# Fitting a helical minibinder to a poxvirus interleukin-18-binding protein

A helix lying against a β-sheet has to fit its side chains to a surface that gives very little. On the interleukin-18-binding protein of Chordopoxvirinae, the site in question mixes aromatic rings and branched hydrocarbons with charged side chains and exposed backbone. The chemical problem is to cover the greasy parts without stranding the polar groups among them.

Target sequence: MRILFLIAFMYGCVHPYVNADEIKCPNLNIVTSSGEFRCTGCVKFMPNFSYMYWLAKDMRSDEDAKFIEHLGEGIKEDETVSTIDGRIVTLQKVLHVTDTNKFDNYRFTCVLTTIDGVSKKNIWLK

Starting binder, 73 residues: QSRKAFRALLFLVEKYSDDEKKQEILTDLRKLVAKYGKSGDEEGLKEDLKKALKKYPDIDEEFRNEIKEIINA

The predicted pose of the binder on its target:
Amino acid sequence: MRILFLIAFMYGCVHPYVNADEIKCPNLNIVTSSGEFRCTGCVKFMPNFSYMYWLAKDMRSDEDAKFIEHLGEGIKEDETVSTIDGRIVTLQKVLHVTDTNKFDNYRFTCVLTTIDGVSKKNIWLK
Amino acid sequence: QSRKAFRALLFLVEKYSDDEKKQEILTDLRKLVAKYGKSGDEEGLKEDLKKALKKYPDIDEEFRNEIKEIINA
């Protein structure tokens, strides 16, 4: 049956073309809405080796950026939400800033660590 | 502060993320981030970091000492 040969040949030629070029994992993106920052990241391969989190730095201070859990009231980090779509995993993590006066001079950083490296994106309330 | 070693590992991996000479060990350390991001097992993390040091004897002294500081955190 030449159908299997033709299918394998057509898939072989098209598969490397499409698979190599067209599966894109966009960079970290942050969507803002009133008091919320939704970080979205993409993991193309080996998604079990990924970790997403937020940091916050007081730009008036010499102190290093802090994890959200150490900042007390007025700010909250949700659990990471993962959505699996075939070979890719989309990660989302929402930061809620409810006390905008307390955090008005802060820089927030979404961080995604994967097997391939570390991606970061900064955002401010202003 | 809880999870002191894990948080130090996160900063270490970020600090050196673009160092081309360290990518082999950094790949293993990023796997540890994923593993221990789901677990509060600080002693397990420190044990695995000791194993990483043994696996990569040729890393520079400054980087080796930073990992040792995490182990002793």

Binding was never measured here; every structure and outcome came from a computational prediction.

At the start, the binder's first helix laid F6, R7, L10 and F11 over target Y51, Y53, L55 and F67, while binder E14 paired with target K120. From the second helix, R30 hydrogen-bonded to the backbone of target T114 and I115. Each design was built on, and compared with, the best so far, called the current lead. Substitutions always refer to the binder.

## The two contact helices

The first design, Q1R+R7F+L10M+R30D, came out far behind the starting binder in the prediction. It could not be placed reliably on the target, so there were no new contacts to interpret. Aspartate probably could not reproduce the backbone hydrogen bonds of binder R30, but with positions 7 and 10 also altered at the interface, no single substitution could be blamed.

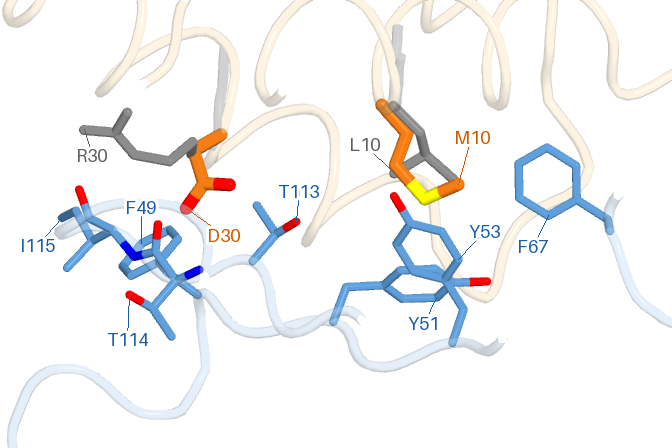
R30D and L10M laid onto the earlier pose, with old side chains in gray, new ones in orange and target residues, including Y51, Y53, F67 and I115, in blue. Only one of the repeated predictions is pictured each time, with dashes for its possible hydrogen bonds; a bond that most other predictions lack is treated as absent in the text.

T27V outperformed the starting binder in silico and became the current lead. Both threonine and valine rested against target I115, although binder R30 now lost its packing on that residue. Valine keeps threonine's branched shape and trades its hydroxyl for a methyl group, plausibly making a better neighbor for an isoleucine.

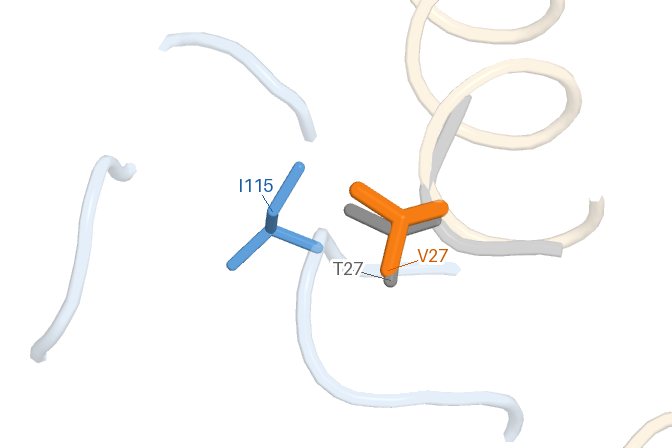
T27V beside target I115.

F11L came out ahead in the prediction and was kept. Leucine touched target L55 and F67, as phenylalanine had. Nearby, the backbone of binder L10 gained a hydrogen bond to target Y53 and binder E14 reached target L55 and V111, while contacts at binder positions 7, 27 and 30 thinned. The smaller side chain may have let the first helix settle more comfortably against the sheet.

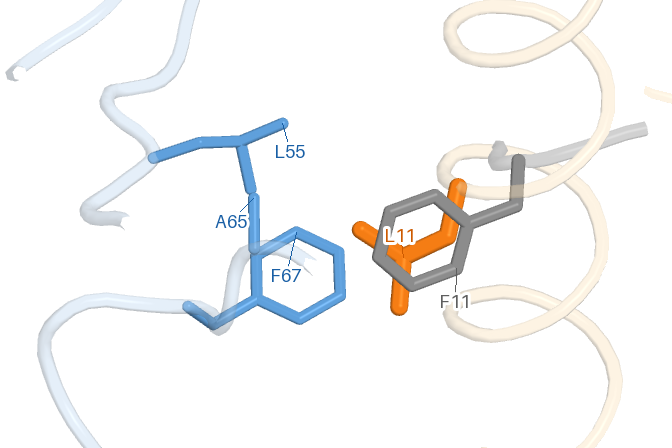
F11L with target L55, A65 and F67.

The pair L10Q+S17D outperformed the current lead in silico, and both were carried forward. Glutamine stayed against target Y53 and F67, though the backbone hydrogen bond at position 10 lapsed. In the loop after the first helix, aspartate exchanged serine's hydrogen bond to target K120 for one to the backbone of target V118. Binder E14 moved its packing to target V118, and binder V27 and R30 recovered contacts. The new hydrogen bond may have secured the loop, but the two contributions could not be separated.

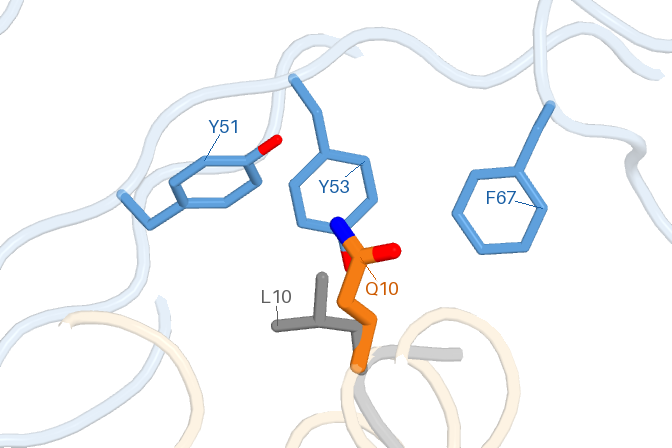
L10Q among target Y51, Y53 and F67.

With E14L+K31M+A34G+D48E, the design came out ahead in the prediction and became the current lead. Position 14 gave up its salt bridge to target K120 and set a leucine against target V111 and V118. Methionine kept lysine's neighbors, target F49 and I115, without bringing a charge to them. Glycine only grazed target N48, F49 and S50, and binder position 48 stayed off the interface. Binder Q10 also reached target Y51 and regained its backbone bond to target Y53. Better hydrophobic matching was a reasonable explanation, though the credit belonged to the group.

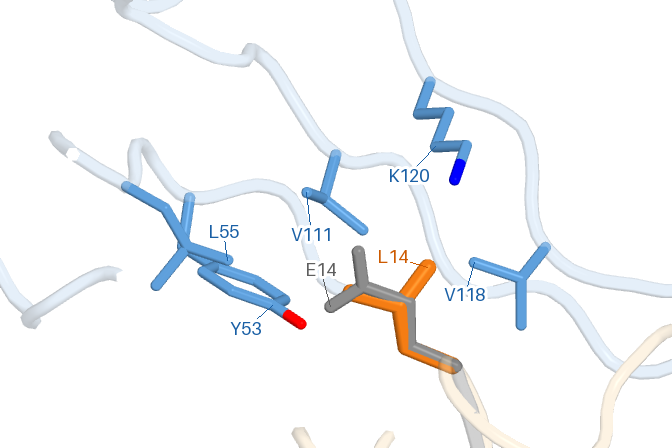
E14L with target V111, V118 and K120, the old binder laid onto the new pose.

## The amino-terminal end and the periphery

R7F underperformed badly in silico. Arginine had lain on target F67 while forming a salt bridge with target E69. Phenylalanine touched both but could not pair with the charge, and the binder shifted, losing the hydrogen bonds of its Q10 and D17 and the contact between its L14 and target V111. This spot appeared to suit a long, charge-tipped side chain better than a rigid ring.

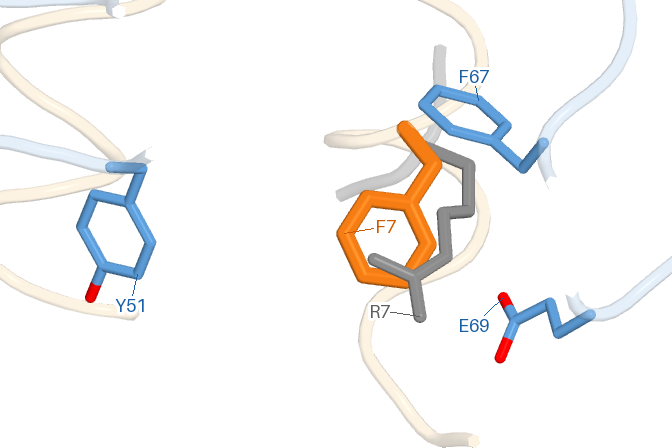
R7F with target Y51, F67 and E69.

Q1H came out level with the current lead in the prediction and was not adopted. The terminal glutamine had by now acquired a hydrogen bond to target H70, whereas histidine found no lasting partner. Chain ends are often mobile, which may be why that bond counted for little.

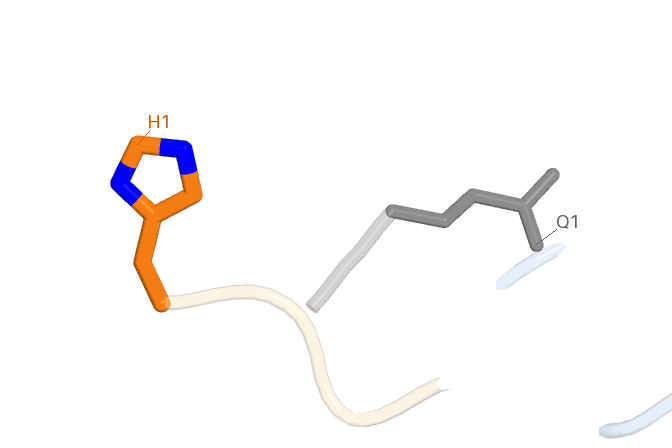
Q1H, the old binder laid onto the new pose, with no target residue near enough to draw.

E20W made no appreciable difference in silico and was left out. Neither glutamate nor tryptophan engaged the target consistently from this position early in the second helix, so the large ring apparently had nothing useful to cover.

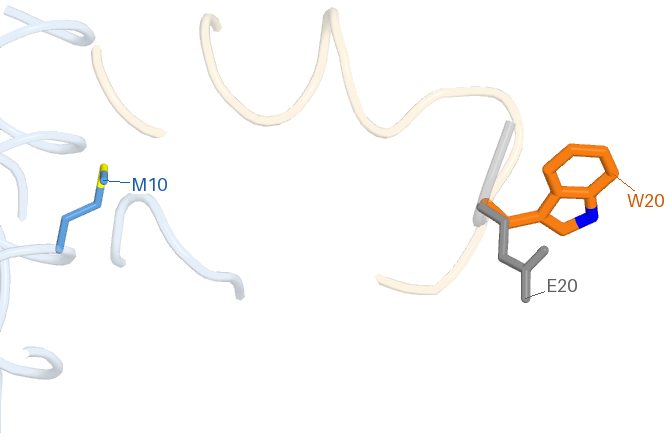
E20W with target M10.

For F6S, the prediction was essentially a tie, and the current lead stayed. Serine lost phenylalanine's packing on target Y51, but that tyrosine picked up hydrogen bonds from binder R7 and the backbone of binder G37, along with a contact from binder K38. These may have compensated for the missing ring.

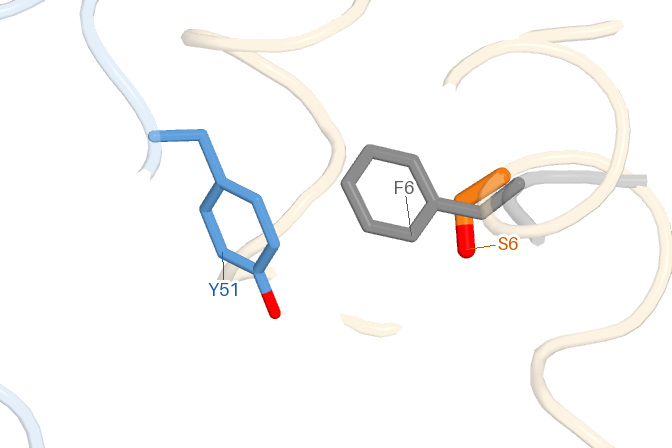
F6S beside target Y51.

## Around the target's 111–120 hairpin

S2K+R7K+L14W+E20V fell far behind in the prediction. Lysine at position 7 preserved the salt bridge to target E69, and binder positions 2 and 20 made little or no contact. Tryptophan spread over target L55, T109, V118 and K120 but lacked leucine's contact with target V111, and binder Q10 lost its backbone bond. The indole may have been too bulky for the helix to seat well, although it was not tested alone.

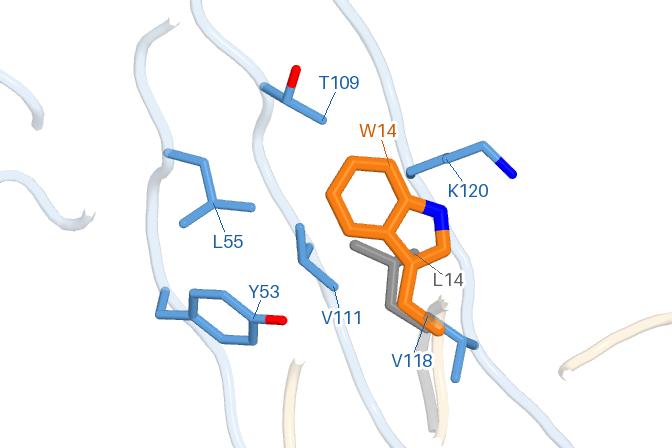
L14W among target Y53, L55, T109, V111, V118 and K120.

R7Q+D17G+V27L+R30K underperformed by a wide margin in silico. Lysine still lay along target T113, I115 and G117 but made none of arginine's hydrogen bonds to the backbone. Glycine lost aspartate's bond to target V118, and glutamine replaced the salt bridge at position 7 with hydrogen bonds to target E69 and H70. Leucine touched target I115 more fully than valine had, but the combined polar losses probably outweighed that.

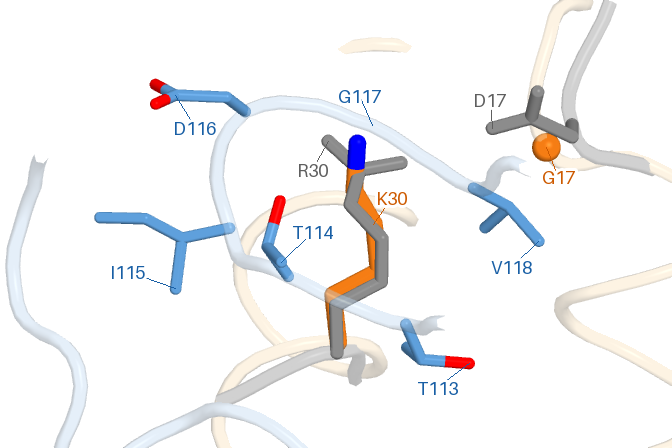
R30K and D17G along target residues T113 to V118.

On its own, R30E put the design far behind in the prediction. Arginine had stretched along the target's turn, hydrogen-bonding to the backbone of T114 and I115; glutamate merely brushed target Y53 and T113. The binder slid, and its Q10 and L14 lost their respective contacts with target Y51 and V111. Backbone carbonyls need hydrogen-bond donors, which arginine supplies and a carboxylate does not, so this looked like the loss of an anchor.

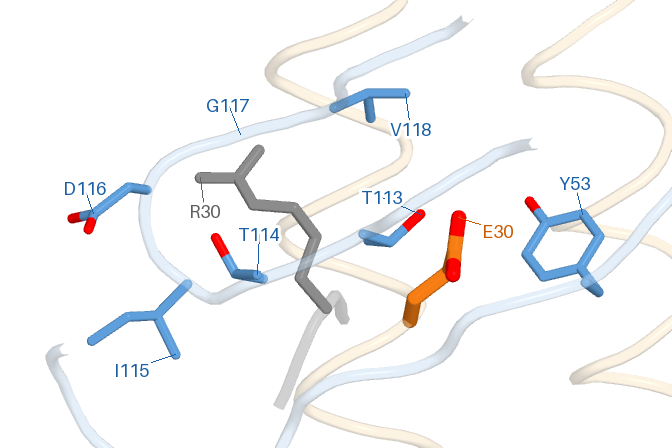
R30E with target Y53 and T113 to V118.

E24Y neither outperformed nor underperformed the current lead in silico, and was not retained. Neither side chain held a contact with the target. The backbone bond from binder Q10 to target Y53 disappeared here too, suggesting that its loss alone did not explain the earlier setbacks.

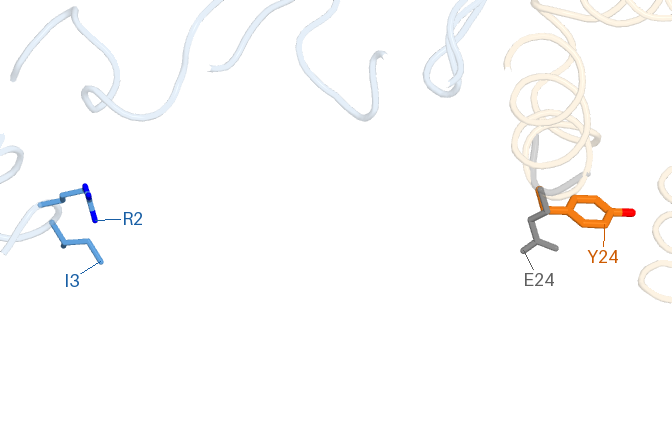
E24Y with target R2 and I3.

## The aromatic patch and its borders

The reversion Q10L came out far behind in the prediction. Glutamine had nestled among target Y51, Y53 and F67; with leucine, no dependable binding arrangement emerged. Yet leucine had occupied this site in the early leads, and had even made the same backbone hydrogen bond. The contacts did not explain the drop, and the preference for glutamine may have depended on the other substitutions accumulated since.

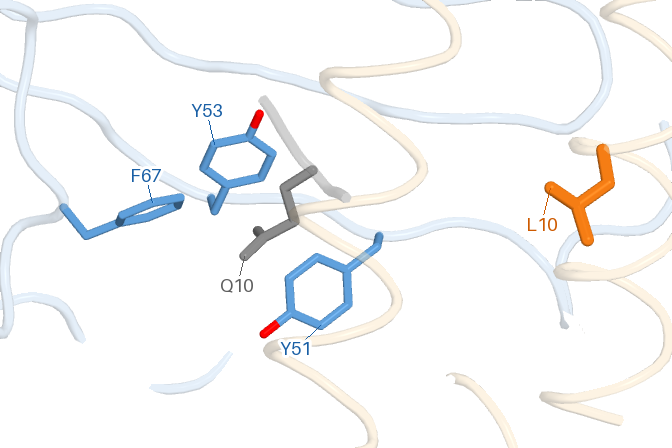
L10 from the Q10L design laid onto the earlier pose, with target Y51, Y53 and F67.

R7V+V27D+R30Y+V33Y heavily underperformed in silico, and its position on the target was left uncertain. It removed both interface arginines, put a charge where valine had bordered target I115, and enlarged a side chain that had fitted against target Y51 and T113. Any of these could have contributed.

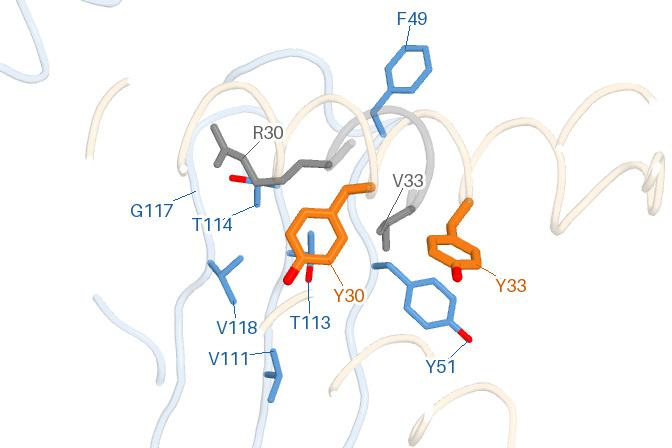
R30Y and V33Y laid onto the earlier pose, with target residues including F49, Y51, T113 and V118.

Q1S kept pace with the current lead in the prediction without replacing it. Serine dropped the hydrogen bond to target H70, as histidine had, and binder Q10 again lost its backbone bond. Neither interaction appeared essential.

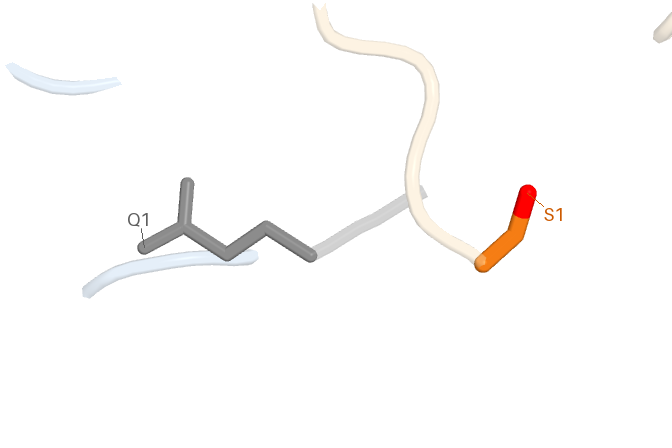
Q1S, the old binder laid onto the new pose, with no target residue within drawing distance.

G37N underperformed in silico. Where glycine had only skimmed target Y51, asparagine pressed against it and hydrogen-bonded to the backbone of target S50. Binder R7 also gained a bond to target Y51, but binder K35 came away from target F49. The added contacts perhaps did not repay the cost of fitting a polar side chain into a close approach.

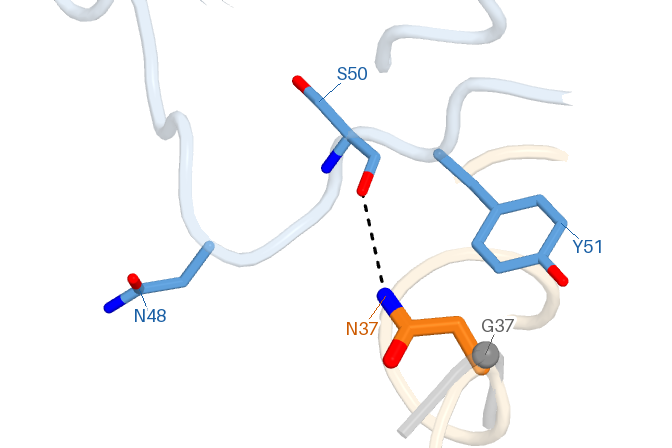
G37N with target N48, S50 and Y51.

D17K+G34Q landed far behind in the prediction. The binder adopted a different pose in which the two positions roughly traded places: lysine 17 left target V118 for target Y51, while glutamine 34 moved from near target F49 to target V118. Charge reversal in the loop, added bulk at the glycine, or both may have disfavored the previous arrangement.

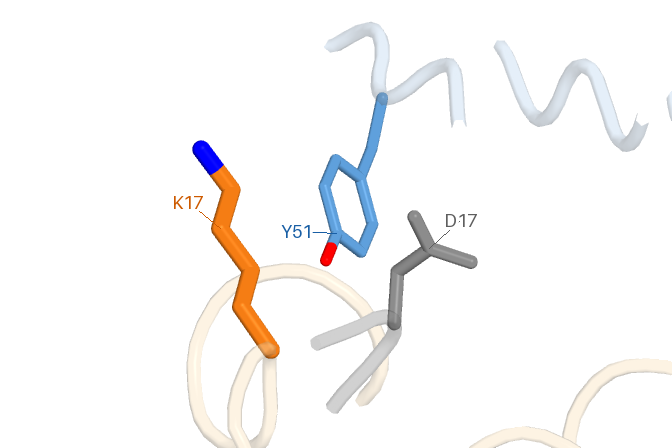
D17K with target Y51, the old binder laid onto the new pose.

## The interface as a whole

The best design was the fifth, carrying L10Q+F11L+E14L+S17D+T27V+K31M+A34G+D48E. It far outperformed the starting binder in silico, and its interface was predicted with confidence.

Final sequence: QSRKAFRALQLLVLKYDDDEKKQEILVDLRMLVGKYGKSGDEEGLKEELKKALKKYPDIDEEFRNEIKEIINA

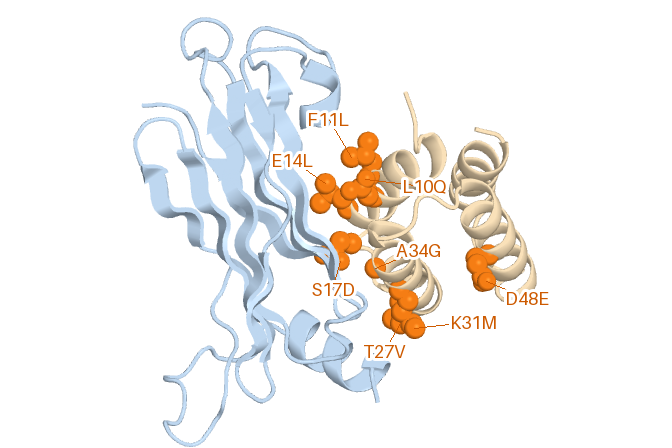
The final complex, with the target in pale blue, the binder in pale orange and side chains that differ from the start as orange spheres.

The predictions favored a compact hydrophobic face held by well-placed polar groups. The clearest preferences, each supported by a single substitution, were binder R30 donating hydrogen bonds to the backbone of target T114 and I115, binder R7 lying on target F67 and pairing with target E69, and, in this background, binder Q10 among the target's aromatic rings. Binder D17, bonded to the backbone of target V118, fitted the same pattern but was only ever changed alongside other residues.

Around these, the predictions favored moderately sized nonpolar side chains: leucine at binder position 11 against target L55 and F67, and valine at 27 beside target I115. Binder L14, M31 and G34 were supported as a group, and glycine was preferred to asparagine at binder position 37. The changes tried singly at binder positions 1, 6, 20 and 24 mattered little. By these predictions, the things to avoid were losing either interface arginine and, more tentatively, reversing the charge at binder position 17 or adding bulk at 14, 33, 34 or 37, where the helices ran close to the target.